The binder covers a patch of β-strands and adjoining loops on a WGR domain-containing protein from Burkholderiaceae. The sequence shown may be just one domain of that protein.

Target: MIAVPPIDLKQGHVARWESTTRFYELRLFRDFFGSPVALRSWGQKDGTRIRTLQTILEADHECAPLFRLVIKRMRGRPYTLCKIC

Starting binder, an 83-residue minibinder: NNHDLGFANKFLEILEKDGSFSPKDRQLLIDMFKSLSKKDQAKYKKLMRSFIDSPKYRELLKDFSPEQREEFKEVMREVIAVN

In silico complex, binder last:
């Protein structure tokens, strides 16, 4: 299974999955105010019909479980992991 | 493209790119704010109030003019006023 990298919110993280025409992307970062943020985006790879969902996490330690949950859910979909850092 | 900064970082992006906040920019920030859960809205209101009232965040805006720094705070006040 793909392991979640050690969480570093200053550097931030991105994981991106793609199918032939669509993508799903998770970003984890610390925002301007210092909050831990999860930003999920999905839509067409050509940039149309993009949807985004932002969530402020309660604490930094919630980042790794969320990352693992998204990885687990994406295993069940016809998507290929193209980037994880 | 893939550049998406979320609500908070959008404030800085707009000021860095445009040098000010147009009425359209202000409405975009309000719309982004309204799209957040009520819990997250409350958290950001607290953070923005702290930013406005504290020199703690002064370093983050050091490269902007006094007029730009004041406009940044005024837009935050406008967003805080959202119900």
């Amino acid at each position: 299974m793909i392991a979640v990298p050690p969480i570093d919110l200053k550097q931030g993280h991105v994981a991106r999955w793609e199918s032939t025409t669509r993508f799903y992307e998770l970003r984890l970062f610390r925002d301007f105010f210092g909050s831990p943020v999860a930003l999920r985006s999905w839509g067409q790879k050509d940039g149309t019909r993009i949807r985004t969902l932002q969530t402020i996490l309660e604490a930094d330690h919630e980042c790794a479980p969320l990352f693992r949950l998204v990885i687990k859910r994406m295993r069940g979909r016809p998507y290929t992991l193209c980037k994880i850092c | 493209n893939n550049h998406d900064l979320g609500f908070a970082n959008k404030f800085l992006e707009i000021l860095e790119k445009d040098g000010s906040f147009s009425p359209k920019d202000r409405q975009l920030l309000i719309d982004m704010f309204k799209s957040l859960s009520k819990k997250d809205q409350a958290k950001y209101k607290k953070l923005m109030r702290s930013f406005i009232d504290s020199p703690k965040y002064r370093e983050l805006l050091k490269d902007f003019s006094p007029e730009q720094r004041e406009e940044f705070k005024e837009v935050m006040r406008e967003v805080i006023a959202v119900n």

The target presents Phe32 and Phe33 on a loop, Asp31, Leu39, Gln54 and Ile56 on strands, and Glu58 on another loop. The binder meets them mainly with helices 1 and 3. All structures and binding changes here are computed, not measured. Mutations are always in the binder, and each variant is compared with the reference, the best design up to that point.

Consider Asp4Gly/Lys43Arg, which is predicted to worsen binding sharply. Asp4, in the opening loop, rests on target Leu39, which glycine only grazes. In helix 3, Arg43 keeps lysine's salt bridge to target Glu58 and adds backbone hydrogen bonds to target Ile56 and Leu57. Those gains do not explain the decline, though glycine may loosen the loop.

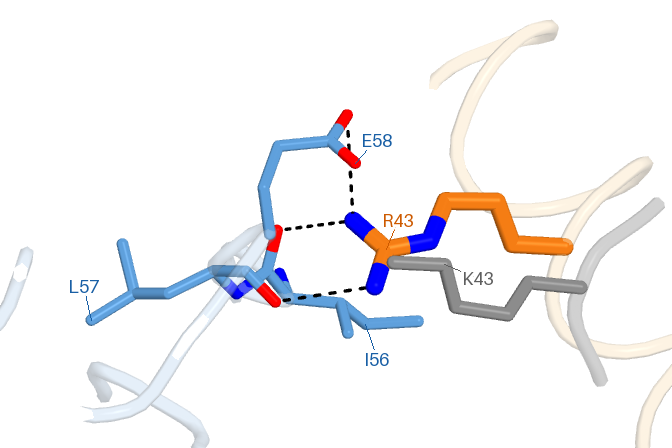
Lys43Arg beside target Ile56, Leu57 and Glu58, with the old side chain gray, the new one orange and target residues blue. Throughout, dashed lines are the polar contacts of just the one model drawn; some don't hold up in repeat predictions, and the text doesn't count them.

On this prediction, Ala8Val/Asn9Tyr/Met76Leu would make binding much weaker, with no reliable pose. In helix 1, Ala8 fits against target Asp31 and Phe33, while Asn9 hydrogen-bonds to the backbone of target Phe32. Larger residues may crowd that close approach. Met76, in helix 5, also contacts target Phe33, so the cause is unresolved.

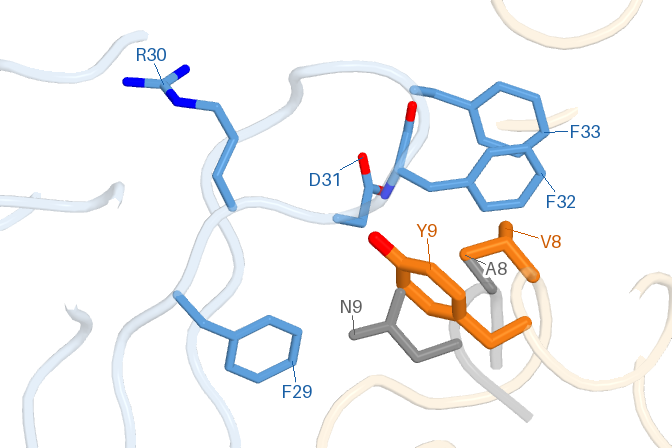
Asn9Tyr and Ala8Val near target Asp31, Phe32 and Phe33.

Introduce Leu5Ile/Tyr44Thr and what you get is a large predicted decline in binding. Position 5 has only a glancing contact either way. Tyr44, in helix 3, hydrogen-bonds to target Asp31 and Gln54 and lays its ring against target Phe33 and Ile56. Threonine makes neither bond and scarcely reaches those hydrophobic residues, making it the likelier cause.

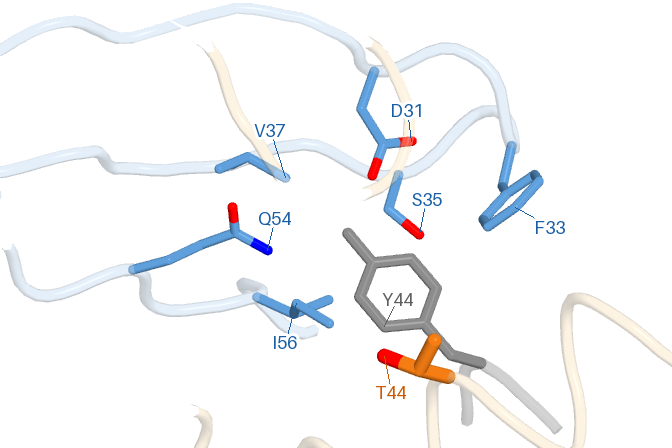
Tyr44Thr among target Asp31, Phe33, Gln54 and Ile56.

Scoring Ala8Leu/Asn9Phe/Tyr44Asn suggests far poorer binding, and the model cannot place the binder with confidence. All three original residues contact target Asp31. Helix 1 gains bulk there, while asparagine at 44, though polar, is probably too short to replace tyrosine.

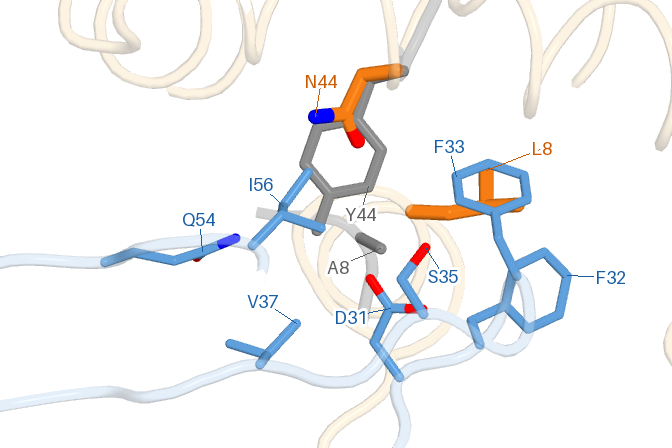
Tyr44Asn and Ala8Leu laid onto the reference pose, near target Asp31, Phe33 and Gln54.

Consider Asn2Tyr/Asp40Met/Met76Val, which is expected to weaken binding greatly. Tyr2 finds target Ile50, but Val76 nearly loses target Phe33. In helix 3, Met40 still lies against target Ile56 but cannot make aspartate's hydrogen bond to its backbone. Binder Tyr44 also loses its bond to target Gln54, so the new packing seems not to repay the losses.

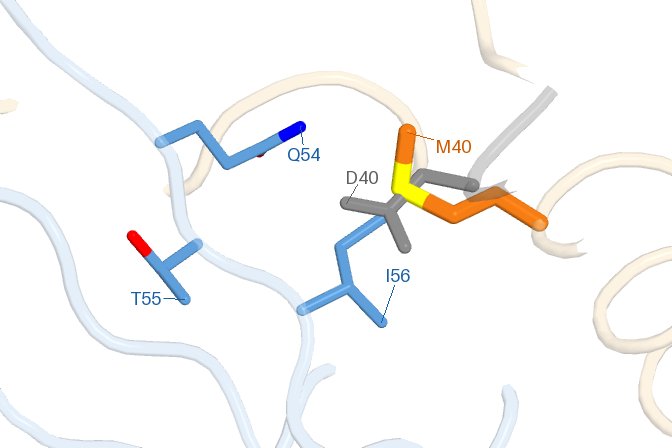
Asp40Met beside target Gln54, Thr55 and Ile56.

On this prediction, Ser20Gly/Phe51Met would make binding stronger. Position 20 has no lasting target contact before or after. In helix 3, Phe51 touches both target phenylalanines, and Met51 only Phe33. Binder Phe7 gains packing on that ring as Leu47 and Met76 lose it, and binder His3 reaches target Ser41. Flexible methionine may let the helices settle better, but its effect cannot be separated from the glycine's. Both mutations enter the reference.

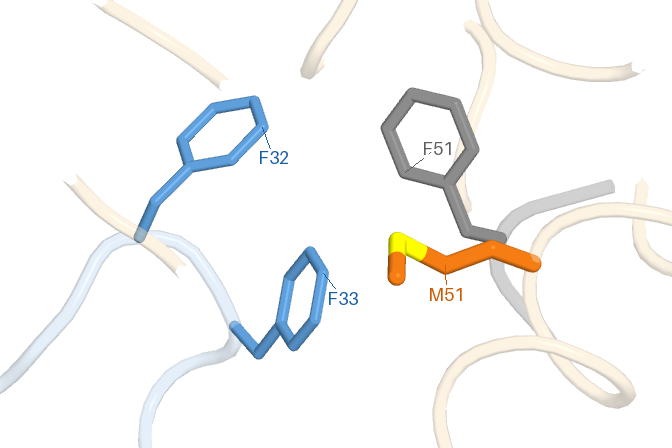
Phe51Met beside target Phe32 and Phe33.

Introduce His3Tyr/Asp4Ala/Leu60Lys and what you get is no real shift in predicted binding. Tyr3 trades histidine's contacts with target Ser41 and Ile50 for packing on target Thr52. Ala4 only brushes target Arg27, which Asp4 rests against in this reference. In helix 4, Lys60 replaces hydrophobic contact with target Phe32 by a hydrogen bond to its backbone. These exchanges may cancel, and the reference stands.

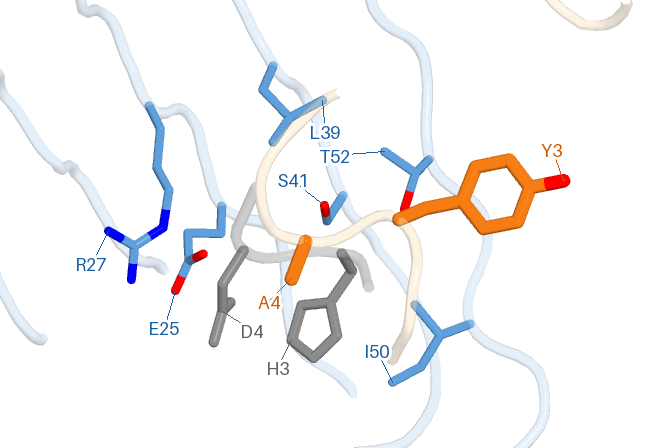
His3Tyr and Asp4Ala near target Arg27, Ser41, Ile50 and Thr52.

Scoring His3Leu/Ala8Tyr/Asp40Leu suggests much poorer binding, without a dependable pose. Ala8 now sits against target Asp31, Phe32 and Phe33, probably leaving little room for a ring. Leucine at 40 also forfeits the bond to target Ile56, and the contacts of binder His3 are at stake too.

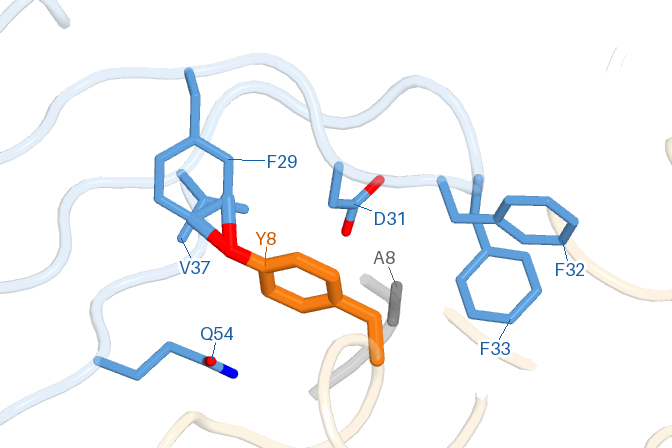
Ala8Tyr against target Asp31, Phe32 and Phe33.

Consider Gly6Ala/Asp40Glu, which the model expects to worsen binding substantially. Ala6 gains packing on target Phe29. Glu40 keeps the backbone bond to target Ile56 and also touches target Thr55. Meanwhile the opening loop rearranges, with binder His3 leaving target Ser41 and Ile50. Either the added methyl or the longer acid could disturb the fit, and the contacts do not say which.

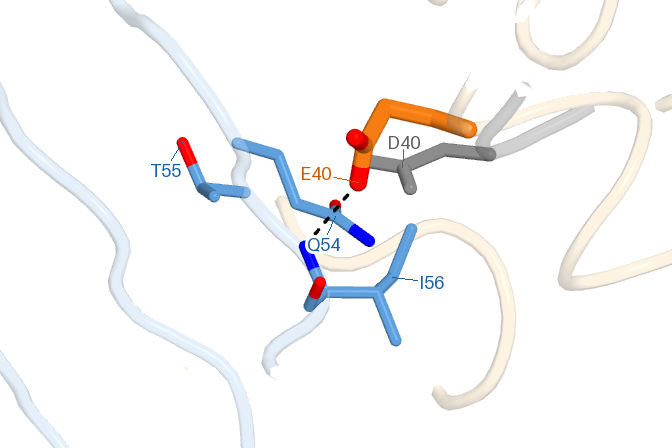
Asp40Glu alongside target Gln54, Thr55 and Ile56.

On this prediction, Asp4Ala/Leu12Val would make binding about the same. Ala4 gives up target Arg27, while Val12, in helix 1, maintains leucine's contact with target Phe32. The acid at 4 appears dispensable, and a smaller hydrophobic residue seems adequate at 12. The reference is unchanged.

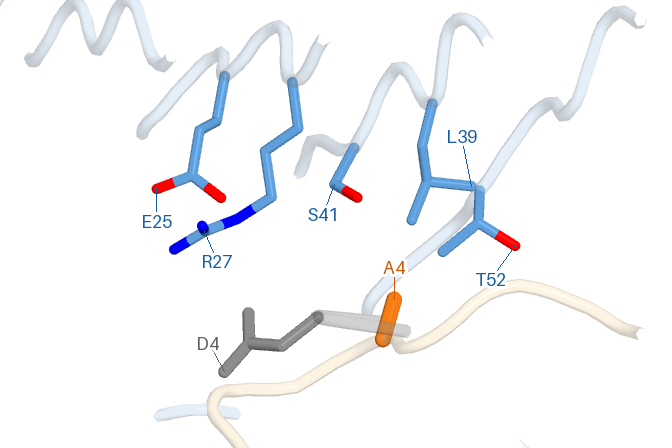
Asp4Ala near target Arg27 and Leu39.

Introduce His3Tyr/Asp4Ala/Ala81Lys and what you get is a predicted improvement in binding. Tyr3 again lies on target Thr52, and Ala4 makes little contact. Binder Asn1 gains a hydrogen bond to target Thr52, and binder Lys43 one to the backbone of target Ile56. Position 81, in helix 5, has no persistent target contact as either residue. The same loop mutations are neutral alongside Leu60Lys, so keeping Leu60, adding Lys81, or both may make the difference. This variant becomes the reference.

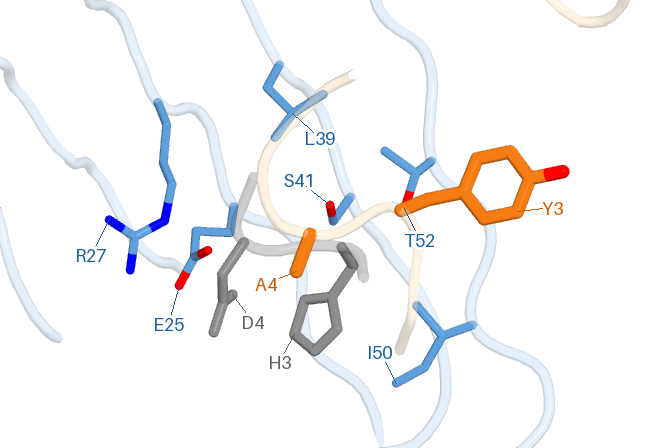
His3Tyr and Asp4Ala with target Arg27, Leu39, Ser41 and Thr52.

Scoring Leu12Phe/Met48Val/Phe72Trp suggests far poorer binding. Phe12 stays on target Phe32, and Trp72, in helix 5, reaches both target phenylalanines. In helix 3, however, Val48 all but loses methionine's contact with target Phe33, and binder Asn1 and Tyr3 leave target Thr52. Bigger rings on one side and a shorter chain on the other may distort the pocket.

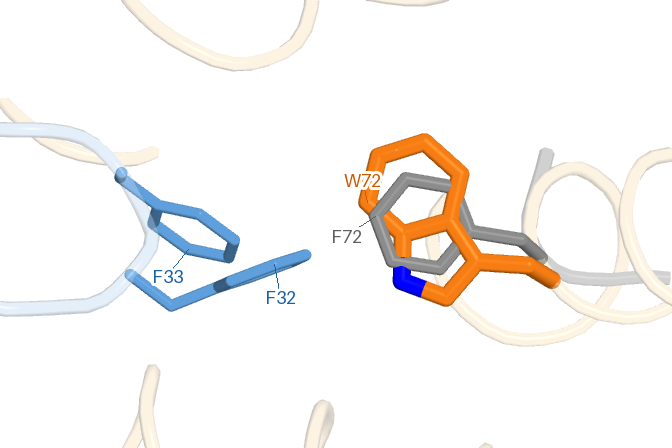
Phe72Trp beside target Phe32 and Phe33.

Consider Leu12Phe/Tyr44Leu/Phe72Leu, which is predicted to weaken binding severely and leaves the pose uncertain. Exchanging the residues at 12 and 72 reshapes the lining around target Phe32. Leucine at 44 is hydrophobic but cannot hydrogen-bond to target Asp31 or Gln54, consistent with a need for tyrosine's reach and hydroxyl together.

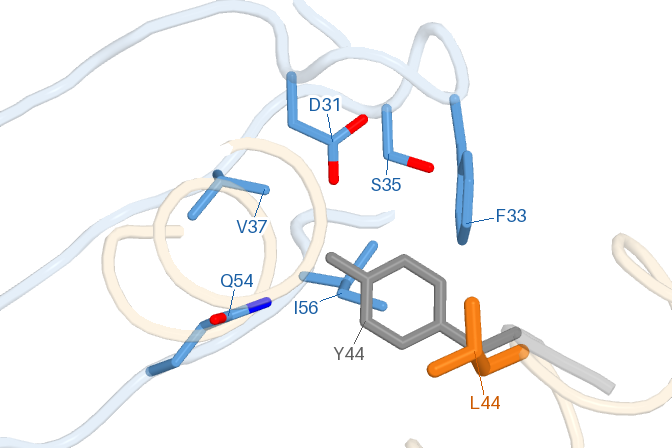
Tyr44Leu laid onto the reference pose, among target Asp31, Phe33, Gln54 and Ile56.

On this prediction, Leu36Phe/Leu47Val would make binding much weaker. Phe36, in the loop before helix 3, preserves contact with target Gln54, and Val47 packs on target Phe33, which Leu47 only skims. Yet binder Lys39 loses its salt bridge to target Glu58, and binder Asn1 its bond to target Thr52. A shift in the binder's seating could account for both.

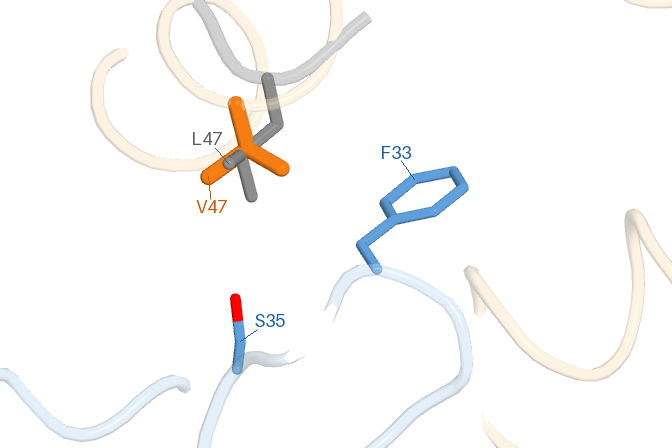
Leu47Val near target Phe33 and Ser35.

Introduce Ala8Tyr/Asp40Thr and what you get is a steep predicted decline in binding, with no trustworthy pose. Tyrosine again puts a ring where alanine fits against target Asp31 and Phe33. Threonine is shorter than aspartate and may not reach the backbone of target Ile56.

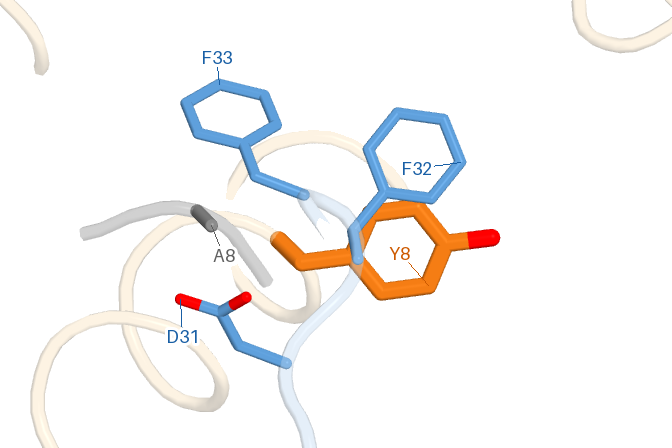
Ala8Tyr laid onto the reference pose, against target Asp31, Phe32 and Phe33.

Scoring Asn9His/Phe11Arg suggests much poorer binding, and no convincing complex emerges. Histidine can hydrogen-bond, but its ring may not fit where Asn9 meets the backbone of target Phe32. Phe11 hardly touches target Phe33, so any cost of arginine may come from disturbing helix 1's packing within the binder.

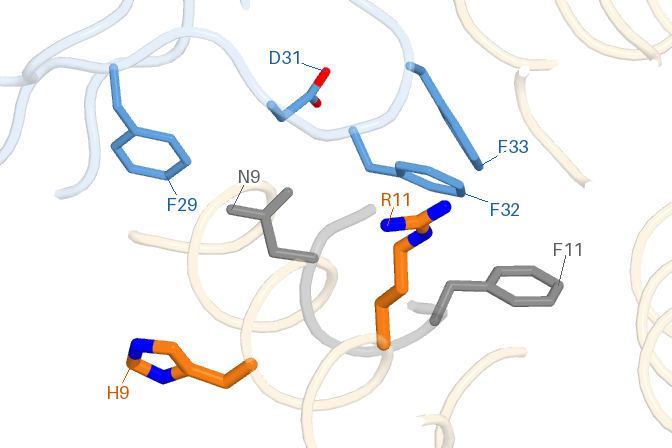
Phe11Arg and Asn9His laid onto the reference pose, near target Asp31, Phe32 and Phe33.

Consider Phe11Asp/Asp40Trp/Leu61Val, which is expected to worsen binding markedly, again without a settled pose. Position 11 takes a charge near target Phe33, and bulky tryptophan replaces the acid bonded to target Ile56. Leu61, in helix 4, shortens where it contacts target Phe32. Any of these could contribute.

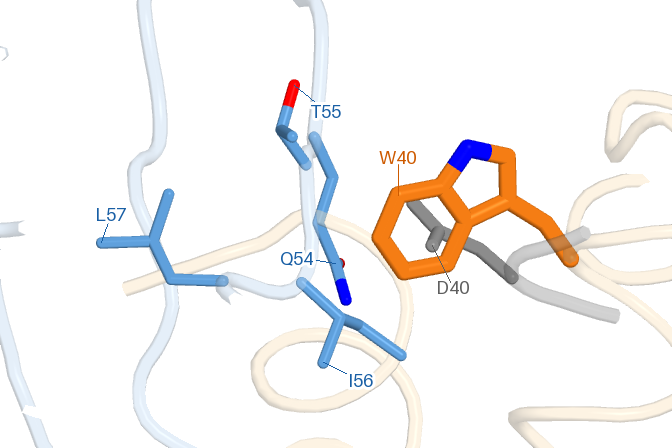
Asp40Trp laid onto the reference pose, beside target Gln54, Thr55, Ile56 and Leu57.

On this prediction, Tyr3Phe/Leu36Gln/Asp40Glu would make binding far weaker, with the binder's placement in doubt. Phe3 removes a hydroxyl from the ring on target Thr52, and Gln36 makes a hydrophobic contact with target Gln54 polar. Glutamate features in a second large decline, hinting that length matters at 40 even when charge is kept.

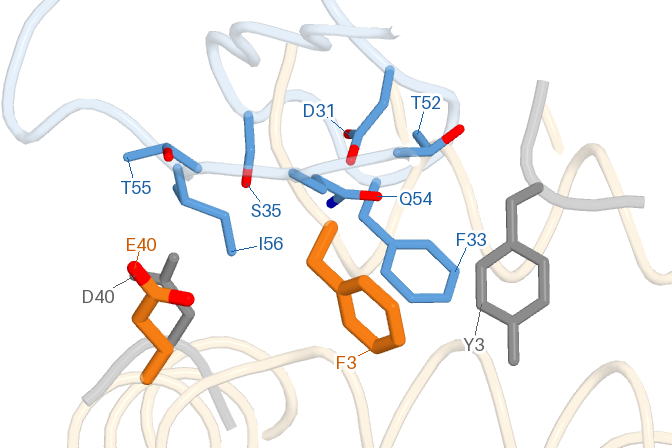
Asp40Glu and Tyr3Phe laid onto the reference pose, near target Thr52, Gln54 and Ile56.

Introduce Asn9Leu/Lys39Glu and what you get is a large predicted decline in binding and no reliable pose. Leucine lacks the amide that bonds to the backbone of target Phe32. In helix 3, Glu39 replaces a salt-bridge partner of target Glu58 with a like charge, which probably repels it.

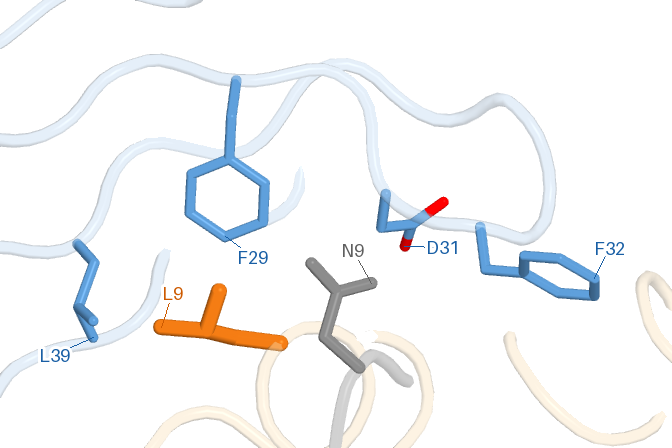
Asn9Leu near target Phe29, Asp31 and Phe32.

The best design overall carries His3Tyr/Asp4Ala/Ser20Gly/Phe51Met/Ala81Lys. It is predicted to bind better than the starting binder, with a confidently modelled interface.

Final binder: NNYALGFANKFLEILEKDGGFSPKDRQLLIDMFKSLSKKDQAKYKKLMRSMIDSPKYRELLKDFSPEQREEFKEVMREVIKVN

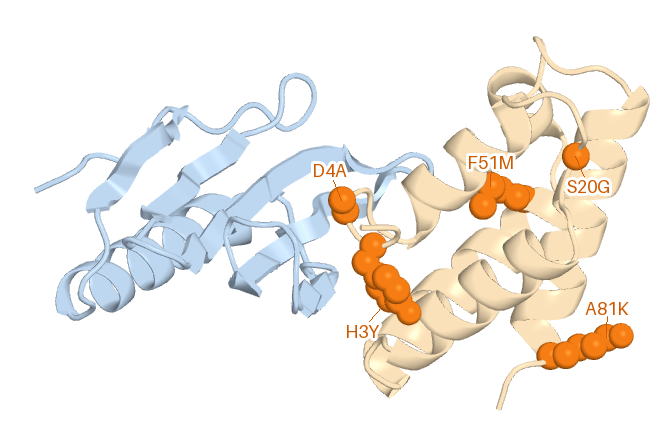
The whole final complex, with the target pale blue, the binder pale orange and side chains that differ from the start as orange spheres.

The predictions favor a hydrophobic pocket around target Phe32 and Phe33, held in register by polar contacts. Since every variant combines mutations, preferences at single positions remain inferences. Binder Leu12, Leu60, Leu61 and Phe72 surround the first ring, while Phe7, Ala8, Tyr44, Met48 and Met51 meet the second. Valine appears tolerated at 12, but added aromatic bulk around the pocket brings no predicted benefit.

Four binder positions look best left alone, because every variant altering them is predicted to bind much worse. Position 8 favors a small side chain, and 9 an asparagine to bond with the backbone of target Phe32. Position 40 favors aspartate for the backbone of target Ile56, and 44 tyrosine to bridge target Asp31 and Gln54. The predictions also favor lysines at binder positions 39 and 43, facing target Glu58, and leucine at 36. The binder's opening loop has more latitude, accepting tyrosine at 3 and alanine at 4. Changes to avoid are crowding helix 1, putting charge at 11, placing an acid opposite target Glu58, and trading the binder's hydrogen bonds for extra packing.